# Fitting a helical minibinder to the strands of a DUF2187 protein

A protein surface that mixes aromatic and aliphatic side chains with charged and amide groups poses a twofold problem. A binder has to cover the nonpolar patches while giving a partner to any polar group it shields from water. Here that surface is formed by the strands and neighboring loops of a DUF2187 domain-containing protein from unclassified Spounavirinae, and the binder is a helical miniprotein of 83 residues.

Target sequence: MYHGNVEVRVSAFVTQEPEGKVELVVGDTYILLDRKGKYQFGRILELYDTHVIMQESDVQGAFTVYYVDIVRVVQRKEQTYERVSAQEG

Starting binder sequence: SRRLERLREVFYELAELKASGDGEEFERVFERNRSLFLVFKDLREVEEFLADLAREDGISRREFNVLMAVGEYVYREVRRERQ

All structures and binding effects described here are computed, not measured.

The starting binder meets the target with two helices. On helix 3, R44 hydrogen-bonds to the backbone of target E17, E47 reaches target Y39, R72 and V74, and A51, D52 and R55 gather around target Q75. On helix 4, R61 lies near target E56, while F64, N65 and M68 surround target Y39. Each step makes one mutation in the binder and compares the result with the incumbent, the best design up to that point.

## Helices 3 and 4 around target Y39

Step 1, E47S, is predicted to diminish binding sharply. In the incumbent, the glutamate hydrogen-bonds to target Y39, forms a salt bridge with target R72 and rests against Y39 and V74. The serine variant has no reliably placed complex, so its contacts are unknown. A short, neutral side chain presumably cannot take over those roles.

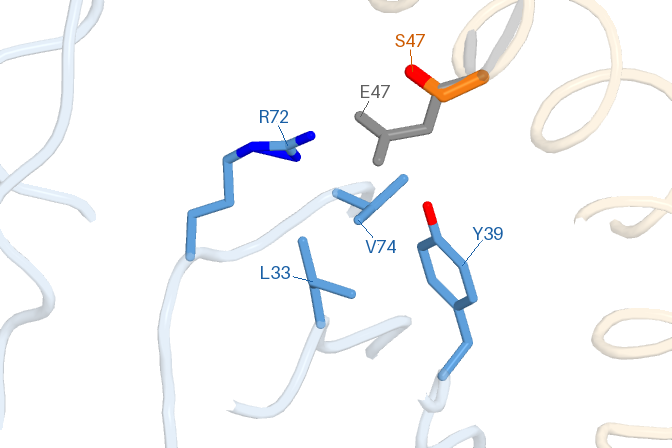
Binder E47S, laid onto the earlier design's pose near target L33, Y39, R72 and V74, with the old side chain in gray, the new one in orange and target residues in blue. Throughout, dashed lines are the polar contacts of just the one model drawn; the text follows the consensus of the predictions, so the two can differ.

In step 2, F64W ranks worse. The phenylalanine lies against target I31 and Y39, a nonpolar setting that suits a plain aromatic ring. With tryptophan, the predicted binding arrangement becomes uncertain. The larger indole may not fit the same space. The starting design remains the incumbent.

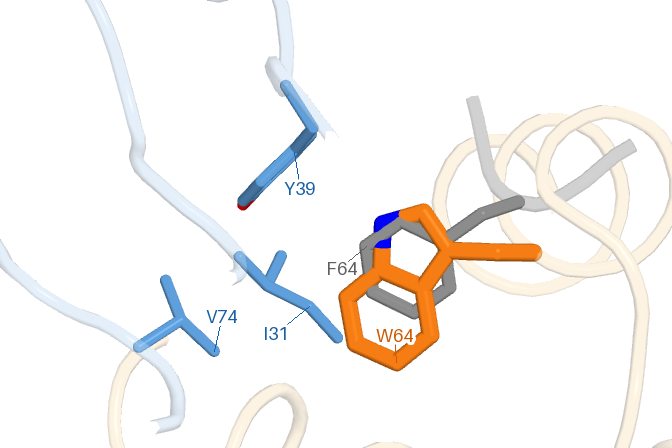
Binder F64W with target I31, Y39 and V74.

## The connecting loop and helix 4

Step 3, I59L, leaves predicted binding essentially unchanged. Both isoleucine and leucine only graze target F41 from the loop between the two helices. Exchanging these isomers at the margin of the interface appears to matter little, and I59 stays.

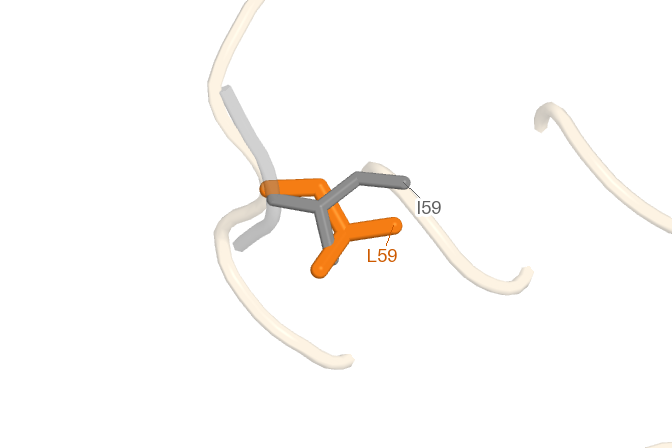
Binder I59L, with no target residue close enough to be drawn.

Step 4, R61G, is predicted to boost binding greatly. The arginine hydrogen-bonds to target Q40, lies against Q40, F41 and F63, and pairs its charge with E56. Glycine gives up all of this and keeps only the backbone hydrogen bond to target E56, so the contacts alone do not explain the gain. One possibility is that a large side chain here hinders the seating of the helix by more than its interactions repay. The G61 design becomes the incumbent.

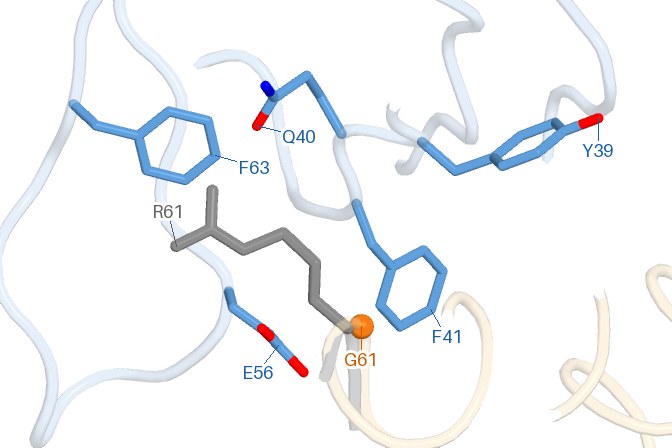
Binder R61G with target Y39, Q40, F41, E56 and F63.

For step 5, M68G, the computed effect is unfavorable. Methionine rests on target Y39, whereas glycine hardly reaches it, and the hydrogen bond from binder D52 to target Q75 also disappears. Having no side chain probably leaves the tyrosine less well covered, and glycine's flexibility may weaken the helix.

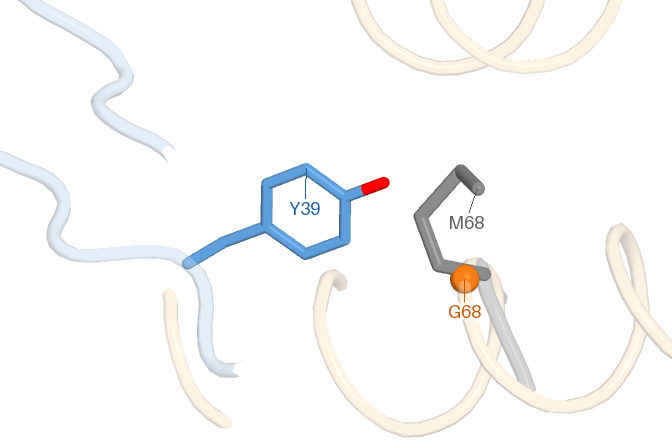
Binder M68G beside target Y39.

Step 6, G61Y, ranks far worse. The tyrosine keeps the backbone hydrogen bond to target E56 and adds contact with Y39, Q40, F41 and E56. Across the interface, however, target Q75 loses both its hydrogen bond with the binder's A51 backbone and its contact with R55. Bulk at position 61 seems to shift the binder's seating, which fits the poorer ranking of both arginine and tyrosine relative to glycine. G61 is retained.

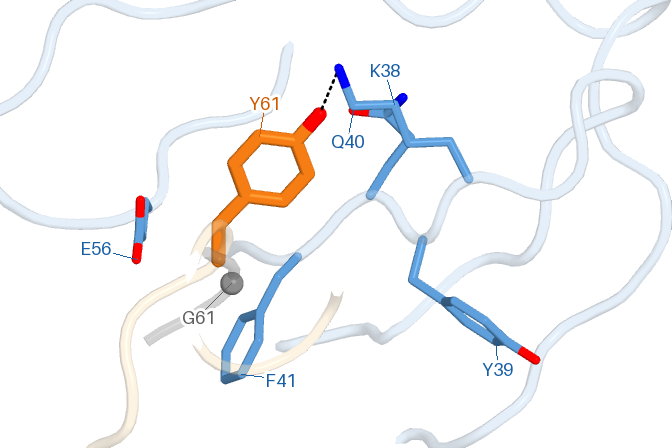
Binder G61Y with target K38, Y39, Q40, F41 and E56.

## Helix 3 along target R72, V74 and Q75

A51L, in step 7, is predicted to impair binding. Alanine sits against target Q75 and hydrogen-bonds to it through the backbone, while leucine touches V74 instead. Binder D52 and R55 also lose their contacts with Q75, and R44 no longer rests on target R72. The larger side chain probably holds helix 3 away from the strand, trading several interactions for one nonpolar contact.

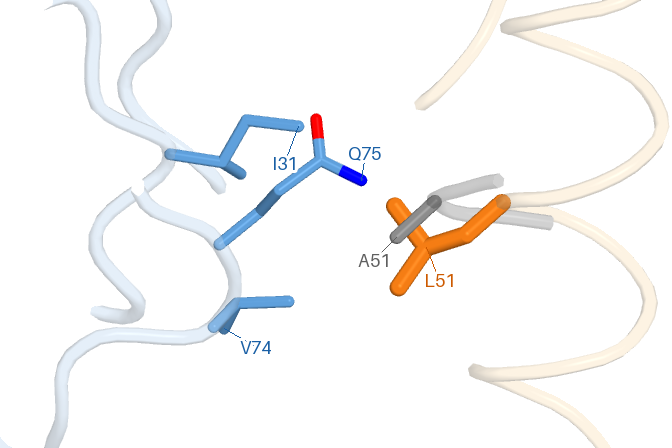
Binder A51L with target I31, V74 and Q75.

Step 8, E47I, ranks far below the incumbent, and the variant cannot be placed on the target with confidence. Isoleucine could in principle cover target V74, but it can neither hydrogen-bond to Y39 nor balance the charge of R72. Nonpolar surface alone appears to be a poor substitute for glutamate.

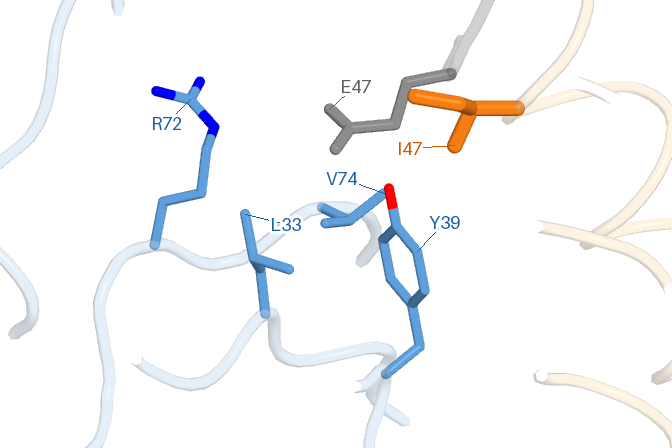
Binder E47I with target L33, Y39, R72 and V74.

With E47G, step 9 is computed to be strongly unfavorable. No dependable complex emerges here either. Glycine removes both the carboxylate that serves target Y39 and R72 and the carbon atoms that can rest against V74, and it may also loosen helix 3.

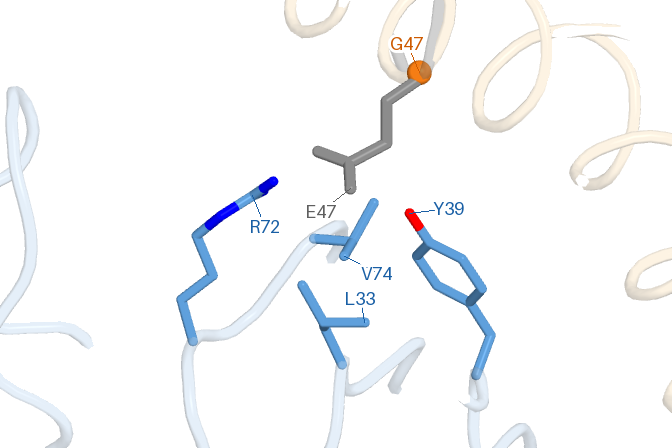
Binder E47G, laid onto the earlier design's pose near target L33, Y39, R72 and V74.

Step 10, A54E, ranks about level with the incumbent. Alanine only brushes target I31, whereas glutamate lies against I31 and F41 and forms a salt bridge with K77. Meanwhile, the hydrogen bond between binder D52 and target Q75 is lost. The new contacts may be offset by that loss, or by the cost of moving a carboxylate out of water and next to nonpolar groups. A54 stays.

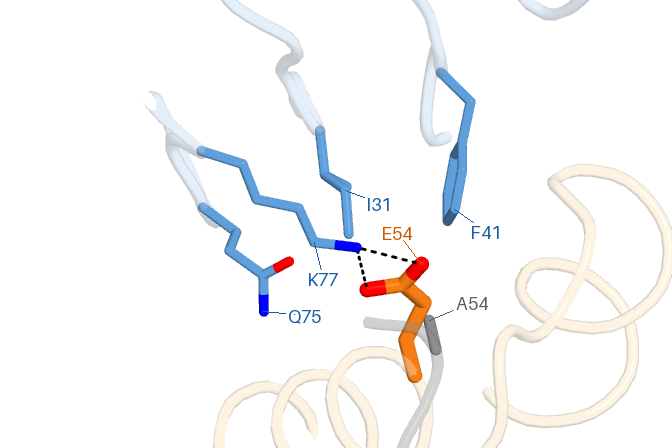
Binder A54E with target I31, F41, Q75 and K77.

## From the loop near target F41 back to Y39

In step 11, S60R is predicted to impair binding severely. Serine makes only glancing contact with target F41 and E56. Arginine settles against F41 but forms no salt bridge with E56. At target Q75, binder R55 exchanges its packing for a hydrogen bond, and the A51 backbone bond is lost. As at neighboring position 61, a large side chain seems to disturb the fit of helix 3.

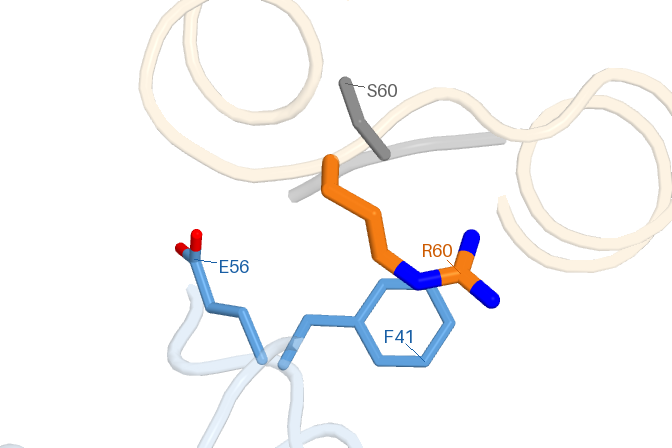
Binder S60R with target F41 and E56.

Step 12, E47R, also ranks far worse. The variant's placement is too uncertain to show contacts. Reversing the charge would replace the salt bridge to target R72 with likely repulsion, in a region where binder R44 already brings a positive charge close.

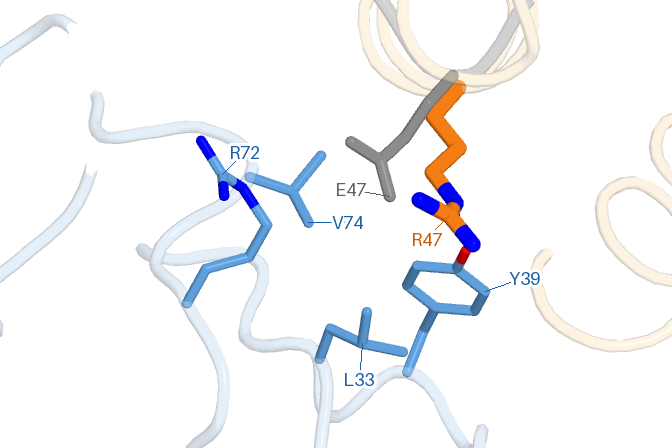
Binder E47R with target L33, Y39, R72 and V74.

F64A, in step 13, is predicted to diminish binding. The ring's contacts with target I31 and Y39 give way to a contact between alanine and F41, and the binder's A51 backbone loses its hydrogen bond to target Q75. A methyl group probably leaves too much of this nonpolar patch unfilled.

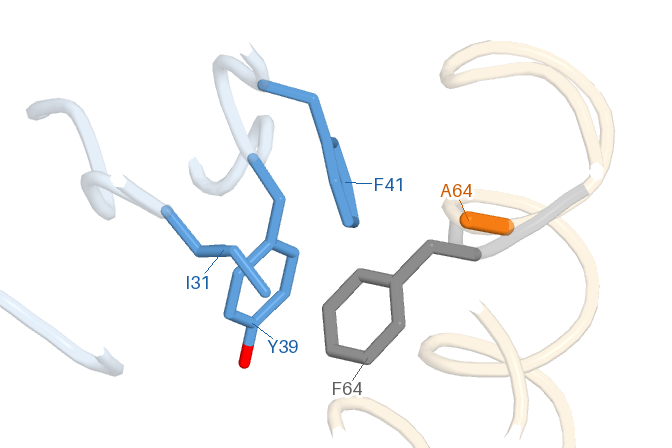
Binder F64A with target I31, Y39 and F41.

Step 14, F64V, is computed to be highly unfavorable. Valine loses the contact with target I31 and scarcely reaches Y39. The contacts do not establish why it fares worse than alanine, though its branched shape is less suited to a helix. Taken with the tryptophan result, this suggests that the site favors the particular size and flat shape of phenylalanine.

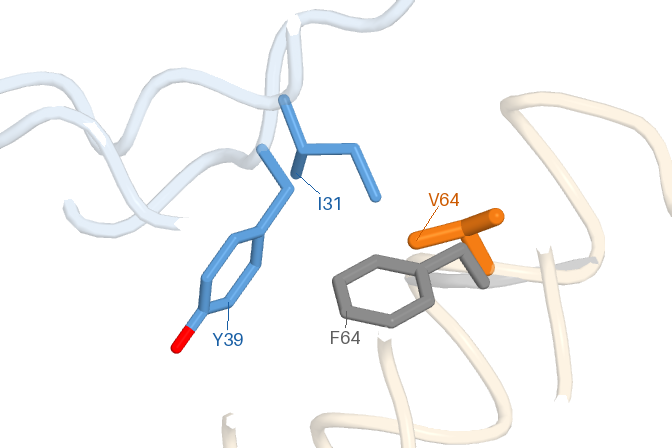
Binder F64V with target I31 and Y39.

In step 15, E47D is predicted to diminish binding drastically, and the complex is again poorly defined. Aspartate keeps the negative charge but is one methylene group shorter. Charge alone therefore seems insufficient: the carboxylate probably needs glutamate's reach to engage target Y39 and R72 together.

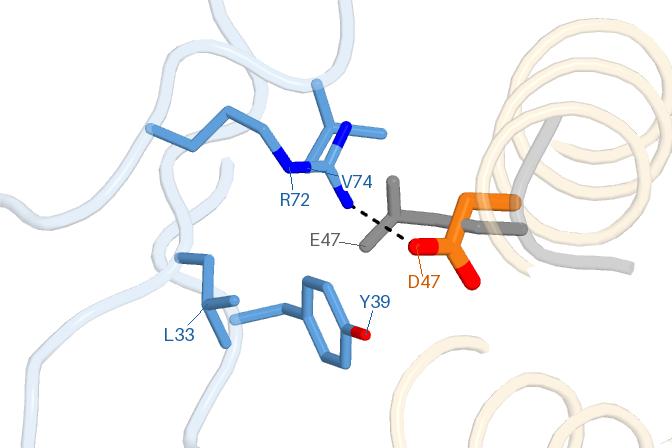
Binder E47D with target L33, Y39, R72 and V74.

Step 16, M68A, is predicted to improve binding. Alanine still rests on target Y39, as methionine does and glycine barely manages. The hydrogen bond from binder D52 to target Q75 is lost with both alanine and glycine, so it cannot explain their opposite outcomes. A methyl group may be enough to cover the tyrosine while supporting the helix and avoiding the cost of immobilizing a long side chain. This design becomes the incumbent.

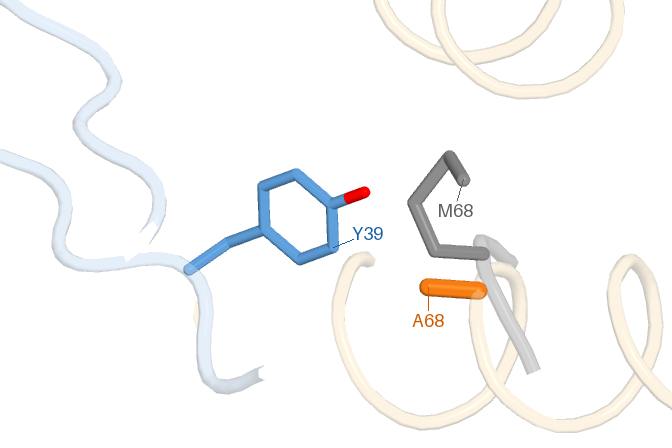
Binder M68A beside target Y39.

## What the target asks of a binder

The best design carries R61G and M68A. It ranks far better than the start, and its interface is predicted with confidence.

Final binder sequence: SRRLERLREVFYELAELKASGDGEEFERVFERNRSLFLVFKDLREVEEFLADLAREDGISGREFNVLAAVGEYVYREVRRERQ

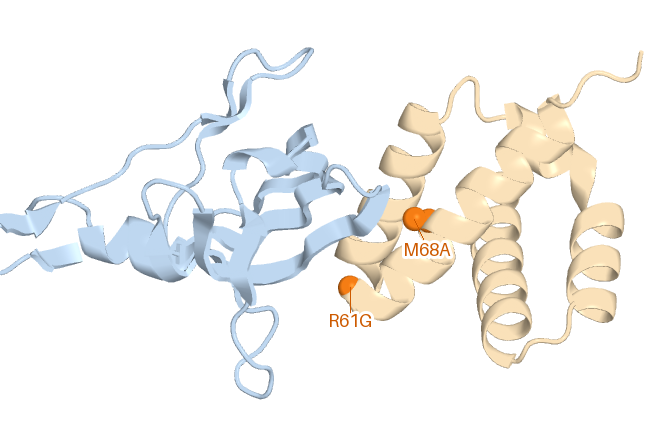
The whole final complex, with the target in pale blue, the binder in pale orange and the R61G and M68A positions as orange spheres.

The predictions favor an interface built around target Y39. Binder position 47 calls for glutamate, which links Y39 to R72 while resting on V74; every replacement tried, even aspartate, ranks far worse. Position 64 favors phenylalanine, which lies against target Y39 and F41 in the final complex. Binder N65 bonds to the Y39 backbone, R44 bonds to the backbone of target E17, and R55 rests on target Q75, although none of these three is tested by mutation.

Around these residues, the predictions favor small side chains: glycine at 61 and alanine at 51, whose backbones bond to target E56 and Q75 respectively, serine at 60, and alanine against Y39 at 68. Positions 54 and 59 tolerate the one substitution tried at each.

The changes to avoid are bulk at 51, 60 or 61, glycine at 68, a larger or smaller residue at 64, and any loss of charge or reach at 47. On this surface, an added contact is no assurance of better predicted binding, especially when it comes at the expense of the fit elsewhere.